User: The target is an HPt domain-containing protein.

Target sequence: MIDWARVRELRDEIGEEEFREVVTLFLDEMETSLSRLEPDATAQRAESDLHFLKGSSLNLGFSDLASLCQRGERAAATGAPETVTPEEVRRLYSASKAEFMAQMPAQLGV

Starting binder: SEARERRRIRLPPEVMELLREVAEALGAEELAEEVEGEARVSVARRVILELIRIAFRRGDQPALRKAAKALKRFSESV

The predicted pose of the binder on its target:
């Protein structure tokens, strides 16, 4: 679910002192984007939103969420935006965030 | 910590250069201007974090990497 090698890389880029605050900032931005997802969005709107969420997920190492968003982006690009629903994306985000928070001490060495 | 946040500093030249480049790339030059010369540590930190937020929101990976580098160098300097 989480690419911990990427998460460690992000921590090294930012610095240990600031890491937690920057991660919180990124999660807040993703949650804002997730709140804007609409089940009846146009294919163009869905593609654009899922493209952003894919890139954001890769930055945070949320690899399963990135894969879901990529599948949804591709489906929207071919005229089937309903293939991946906002509910599915929000559910996988919530599970990814929970796992990230639960495993962070063990994976990053609190 | 409150005393550290109110302390005034002159940002290292390499940090200031990174912030100018990031702010220009993001169209947010007024943020870099807030920290030209002497600035409070709290203001400098807020400006850097705001540039990170803007870069992340826009998906601008080069700007994000530069802003993250600026944050790291800033943190090492204070």
């Amino acid at each position: 679910m989480i690419d911990w090698a990427r998460v460690r890389e992000l921590r090294d880029e930012i610095g240990e002192e600031e890491f937690r605050e920057v991660v919180t900032l990124f999660l807040d931005e993703m949650e804002t984007s997730l709140s804007r997802l609409e089940p009846d969005a146009t294919a163009q709107r869905a593609e654009s939103d899922l493209h952003f969420l894919k890139g954001s997920s890769l930055n945070l190492g949320f690899s399963d969420l990135a894969s879901l968003c990529q599948r949804g982006e591709r489906a929207a690009a071919t005229g089937a935006p309903e293939t991946v629903t906002p509910e599915e994306v929000r559910r996988l985000y919530s599970a990814s965030k929970a796992e990230f928070m639960a495993q962070m001490p063990a994976q990053l060495g609190v | 910590s409150e005393a550290r946040e109110r302390r005034r500093i002159r940002l290292p030249p390499e940090v200031m250069e990174l912030l100018r480049e990031v702010a220009e790339a993001l169209g947010a030059e007024e943020l870099a201007e807030e920290v030209e010369g002497e600035a409070r540590v709290s203001v400098a930190r807020r400006v850097i974090l705001e540039l990170i937020r803007i870069a992340f929101r826009r998906g601008d990976q080069p700007a994000l990497r530069k802003a993250a580098k600026a944050l790291k160098r800033f943190s090492e300097s204070v």

Every structure and every rise, fall or lack of change here is computed, not measured.

The first mutant changes the binder's K to I at position 72, where the lysine hydrogen-bonds to the backbone of target D12 and rests against I14. What happens?

Model: Predicted affinity falls sharply, so the starting binder remains the incumbent, the best design so far. The mutant cannot be placed reliably on the target. Isoleucine's side chain cannot donate a hydrogen bond, so losing the link to D12 is a plausible cause.

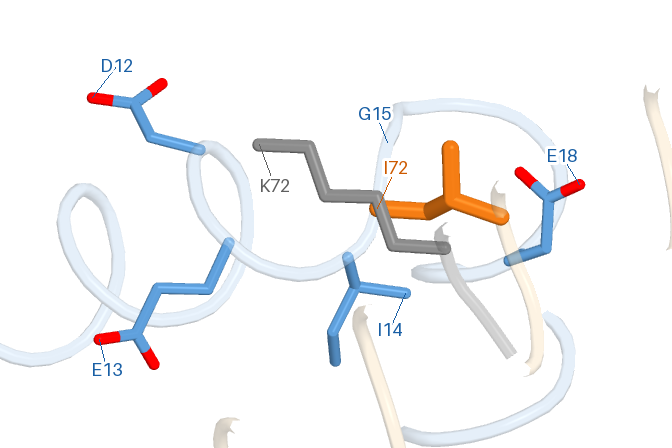
K to I at binder position 72, with the old side chain gray, the new one orange and target D12, E13, I14, G15 and E18 blue. Only one of the repeated predictions is pictured each time, with dashes for its possible hydrogen bonds; the text follows the consensus of the predictions, so the two can differ.

User: What about E to R at position 5 with D to N at position 60? Neither original residue, in the binder's first helix and a loop respectively, touches the target steadily.

Model: Predicted affinity rises, and both edits enter the incumbent. The new residues make no lasting contact either, so contacts don't explain the gain. A more positive binder may suit this acidic site, but neither edit can be credited alone.

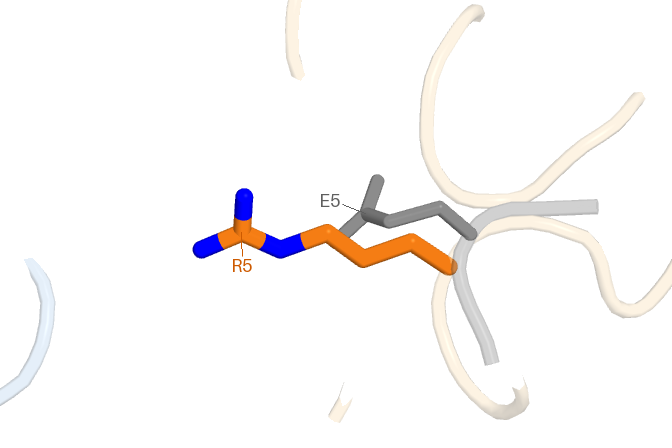
E to R at binder position 5, with no target residue near enough to draw.

User: Next is L to K at position 49, in the binder's fourth helix. The leucine lies against target L25.

Model: There is a large fall in predicted affinity, and the leucine stays. K49 forms a salt bridge with target E21 but leaves L25, while binder K72 loses touch with target G15. The new charge pair apparently cannot replace the hydrophobic contact.

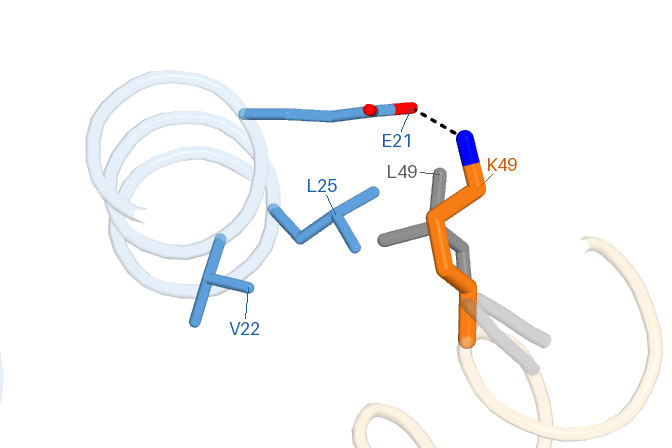
L to K at binder position 49, beside target E21, V22 and L25.

User: And L to I at position 71, in the fifth helix, where leucine touches target E18?

Model: This raises predicted affinity and is carried forward. I71 keeps E18 and also reaches target I14, although binder F56 loses contact with target N59. Branching closer to the backbone probably fits the nonpolar surface of I14 better.

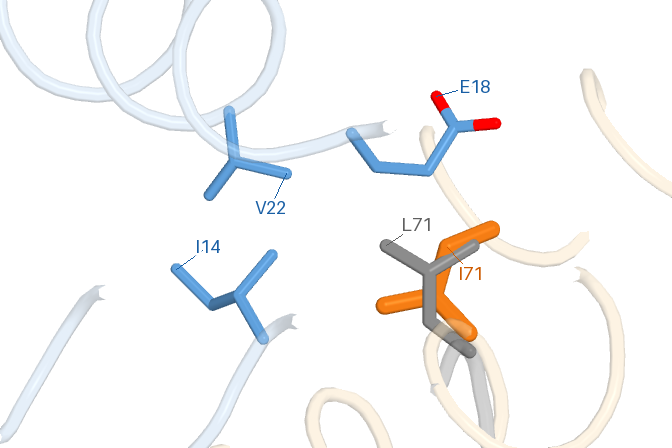
L to I at binder position 71, near target I14, E18 and V22.

User: How about M to R at position 16 with I to F at position 71? Binder M16 has no stable target contact, and I71 sits against target I14 and E18.

Model: Predicted affinity falls steeply, so neither is kept. R16 makes no steady contact, F71 trades target I14 for V22, and binder R45 loses its salt bridge to target E18. The ring may be too bulky here, though its effect isn't isolated.

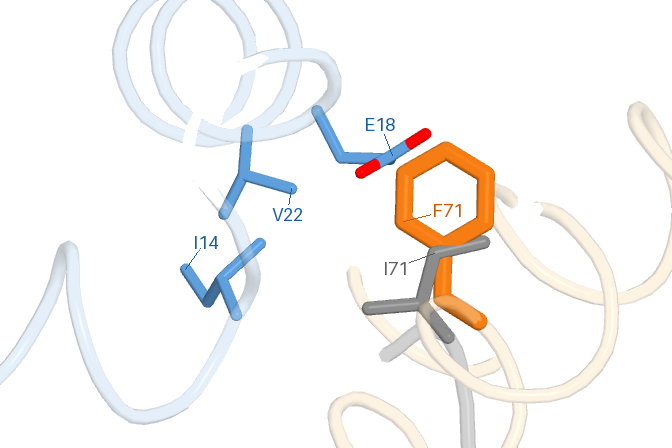
I to F at binder position 71, with target I14, E18 and V22.

User: Take L to M at position 49 with K to H at position 72. In the incumbent, L49 touches target E21 and L25, while K72 bonds to the target's D12 backbone and touches I14 and G15.

Model: Predicted affinity is about level, and the incumbent stands. M49 retains leucine's partners and adds target E18 and V22. H72 retains lysine's and adds a bond to the target's E13 backbone. Elsewhere contacts come and go: binder S75 bonds to target E17, for instance, while binder I71 loses target I14. Both replacements seem to preserve the original roles.

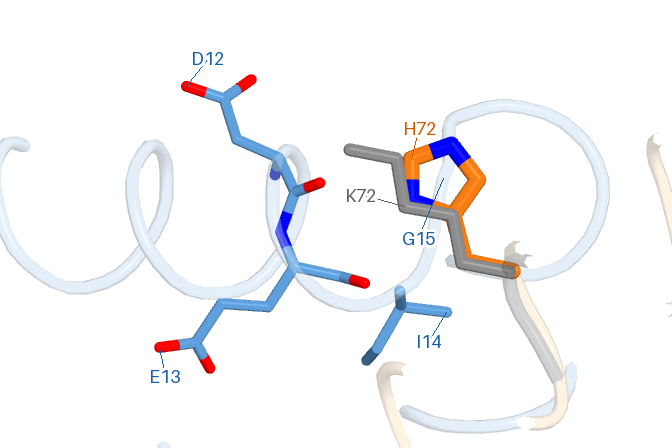
K to H at binder position 72, alongside target D12, E13, I14 and G15.

User: What does A to K at position 68 do? This fifth-helix alanine only grazes target E13 and I14.

Model: Predicted affinity rises, making this mutant the incumbent. K68 forms a salt bridge with E13 and lies along I14, though it approaches the target's positive R6. Binder R4 gains a salt bridge to target E17, while binder R45 loses its bridge to target E21. Lysine's hydrocarbon stem and charged tip likely suit this mixed patch enough to outweigh the repulsion.

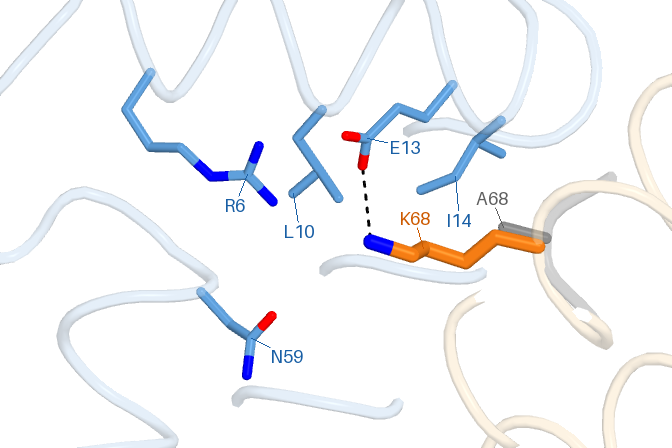
A to K at binder position 68, among target R6, L10, E13 and I14.

User: Now F to W at position 56 with K to L at position 72. Binder F56 nestles against target F26, E29, M30 and S56, and K72 bonds to the target's D12 backbone while touching E13 and I14.

Model: The pair lowers predicted affinity and is dropped. W56 additionally reaches target F52, N59 and L60, but L72 lacks the backbone bond, and binder L49 loses target L25. Those losses may outweigh the larger ring's contacts; what tryptophan would do alone is unknown.

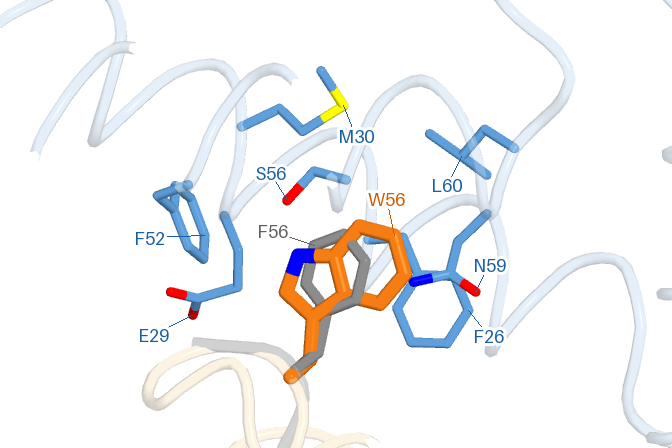
F to W at binder position 56, with target F26, E29, M30, F52, S56, N59 and L60.

User: What of K to R at position 68 with K to Y at position 72? Binder K68 pairs with target E13, K72 bonds to the target's D12 backbone, and both touch its I14.

Model: Predicted affinity falls a long way, so both lysines stay. R68 keeps the salt bridge and adds target L10, still near the target's R6. Y72 touches target I14 and G15 without bonding to D12. That missing bond is the likelier culprit, though arginine may contribute.

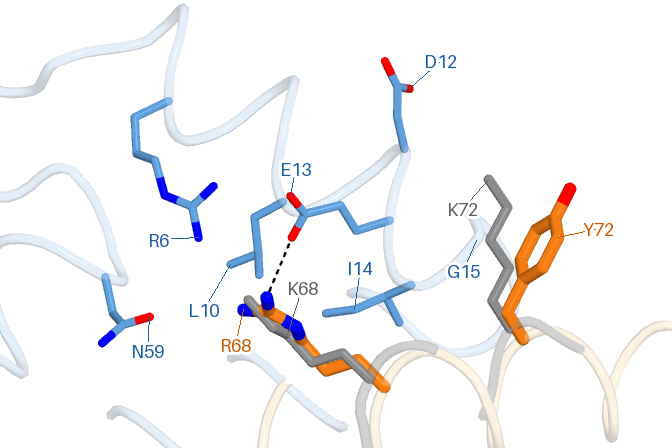
K to R at binder position 68 and K to Y at position 72, near target R6, L10, D12, E13, I14 and G15.

User: And R to K at position 45, where the fourth-helix arginine forms a salt bridge with target E18?

Model: Predicted affinity hardly moves, and R45 is retained. K45 bridges to both target E18 and E21, while binder R4 loses its bridge to target E17. Either positive side chain appears adequate beside these glutamates.

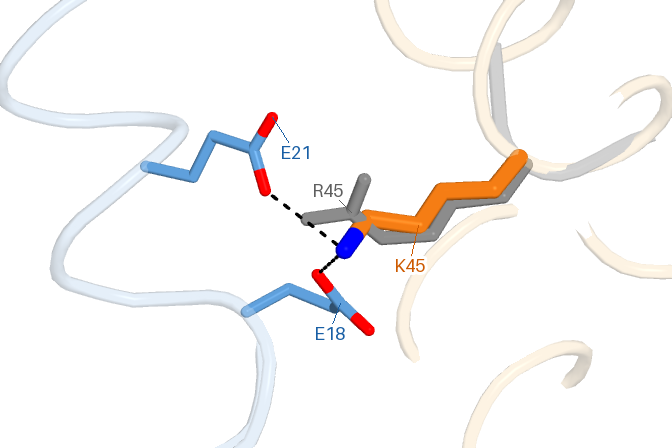
R to K at binder position 45, facing target E18 and E21.

User: The next mutant has L to S at position 49, replacing the leucine against target E21 and L25.

Model: Predicted affinity falls, leaving the incumbent in place. S49 only brushes those residues, and binder I71 loses target I14, although binder S75 gains a bond to target E17. Serine is probably too short to cover L25.

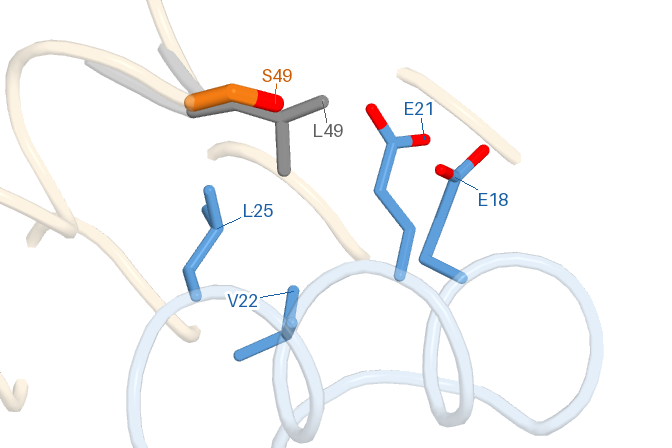
L to S at binder position 49, near target E18, E21, V22 and L25.

User: Suppose L to E at position 49 comes with I to F at position 71. The leucine contacts target E21 and L25, the isoleucine target I14 and E18.

Model: Together they bring a steep fall in predicted affinity and are discarded. E49 loses L25 and puts a negative charge beside E21, while F71 again exchanges target I14 for V22. Charge repulsion and poorer hydrophobic fit could both matter.

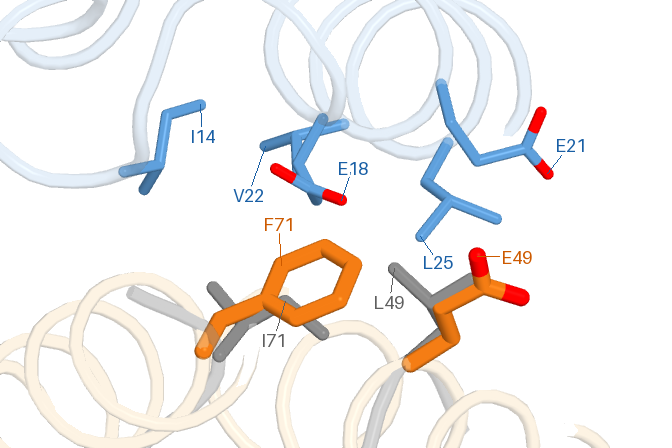
L to E at binder position 49 and I to F at position 71, with target I14, E18, E21, V22 and L25.

User: How does R to K at position 57 fare with K to N at position 72? Binder R57 forms a salt bridge with target E29, and K72 bonds to the target's D12 backbone and touches E13 and I14.

Model: Predicted affinity is essentially unchanged, so the incumbent holds. K57 touches E29 without the salt bridge. N72 keeps lysine's contacts and also bonds to the E13 backbone. This suggests a neutral donor can serve at 72, although the edits might offset each other.

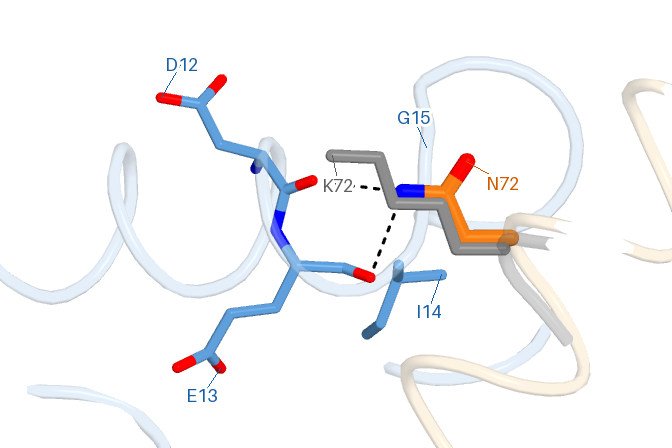
K to N at binder position 72, beside target D12, E13, I14 and G15.

User: What about L to A at position 49, where leucine meets target E21 and L25?

Model: Predicted affinity falls heavily, and the edit is rejected. No dependable bound arrangement emerges, so there are no new contacts to read. Presumably a methyl group cannot fill the space leucine leaves.

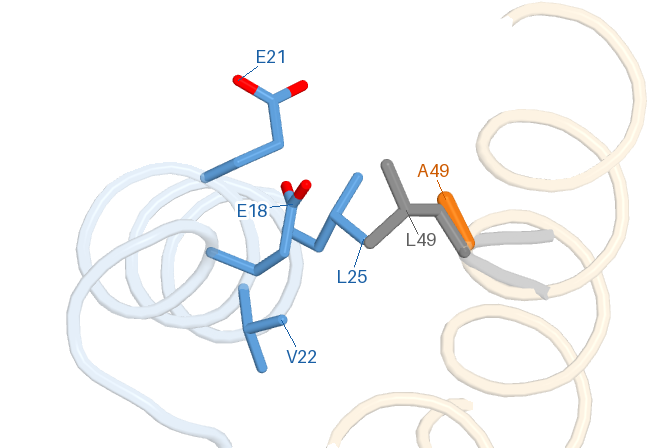
L to A at binder position 49, overlaid on the incumbent's pose, with target E18, E21, V22 and L25.

User: Consider Q to D at position 61 with R to E at position 73. Binder Q61 hydrogen-bonds to target N59, while binder R73 has no consistent target partner.

Model: Little changes in predicted affinity, and neither edit is adopted. D61 merely skims N59, and E73 makes no steady contact. The bond to N59 seems dispensable. The binder also becomes more negative at no clear cost, which cautions against explaining outcomes by net charge alone.

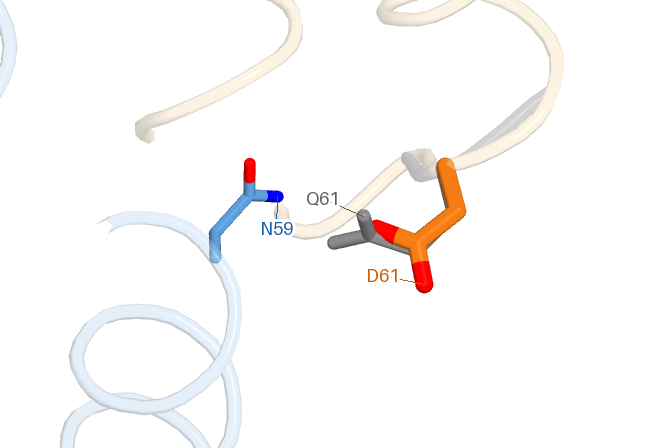
Q to D at binder position 61, next to target N59.

User: And L to V at position 49, again replacing the leucine against target E21 and L25?

Model: The fall in predicted affinity is large, so L49 remains. Valine makes only glancing contact with target E18, E21 and L25, and binder R4 loses its bridge to target E17. Hydrophobicity without reach appears insufficient, though the contacts don't explain why serine costs less than valine or alanine.

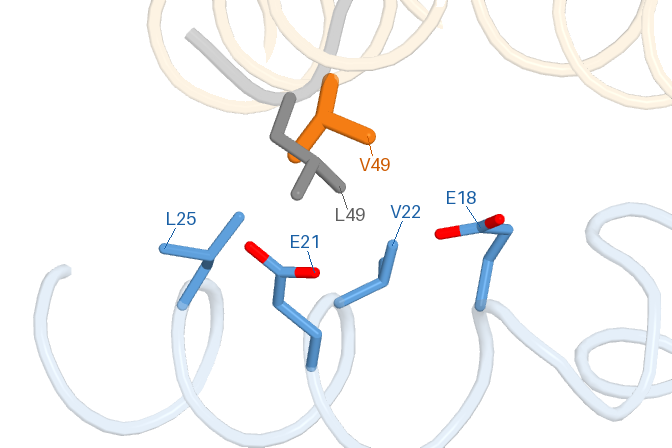
L to V at binder position 49, among target E18, E21, V22 and L25.

User: What happens with Q to S at position 61 and K to R at position 72? The glutamine bonds to target N59; the lysine bonds to the target's D12 backbone and touches E13 and I14.

Model: Predicted affinity stays about the same, and the incumbent is kept. S61 loses N59, while R72 reproduces lysine's contacts. This fits the idea that the D12 bond matters more than the N59 bond.

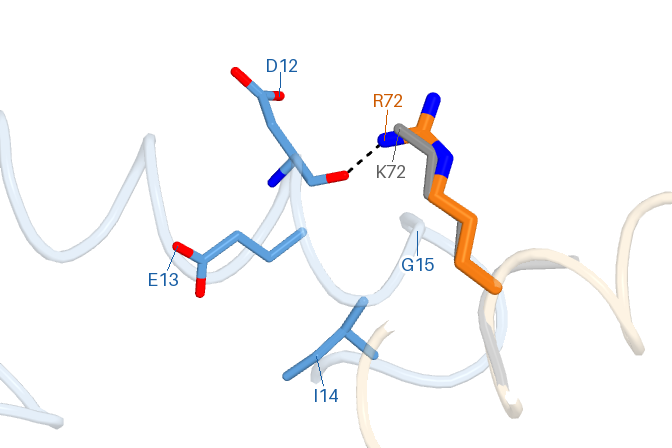
K to R at binder position 72, with target D12, E13, I14 and G15.

User: Which design is best overall, and what does this target want from a binder?

Model: The best design is: SEARRRRRIRLPPEVMELLREVAEALGAEELAEEVEGEARVSVARRVILELIRIAFRRGNQPALRKAKKAIKRFSESV

It carries E to R at position 5, D to N at position 60, A to K at position 68 and L to I at position 71. Its predicted affinity is far above the starting binder's, and its interface is modelled with confidence.

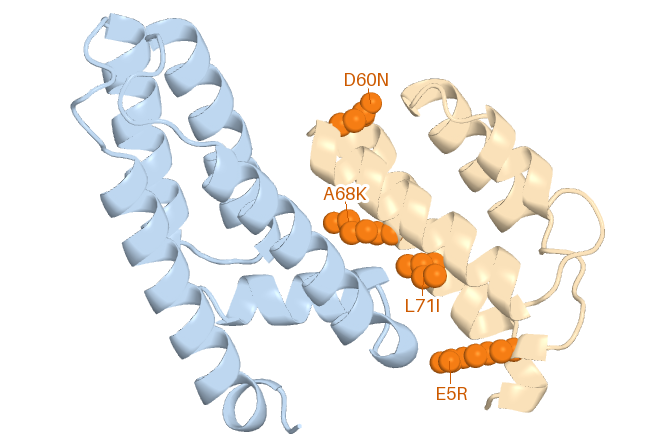
The whole final complex, with the target pale blue, the binder pale orange and side chains that differ from the start as orange spheres.

The predictions favor a hydrophobic center edged with positive side chains, mainly on the binder's fourth and fifth helices. Binder I52, F56 and L64 cover target F26 and its neighbors, and binder R53 and R57 pair with target E29, though none of these is edited alone.

Binder position 49 favors a long nonpolar side chain reaching target L25: leucine, or perhaps methionine. Around target I14, the predictions prefer isoleucine at 71 and lysine at 68, which also pairs with target E13. Position 72 appears to need a hydrogen bond to the target's D12 backbone, supplied by lysine or, in paired edits, by histidine, asparagine or arginine. Position 45 accepts arginine or lysine opposite target E18.

The predictions disfavor short or charged residues at 49, side chains at 72 that lose the backbone bond, and probably phenylalanine at 71. Extra contacts elsewhere do not reliably make up for those losses.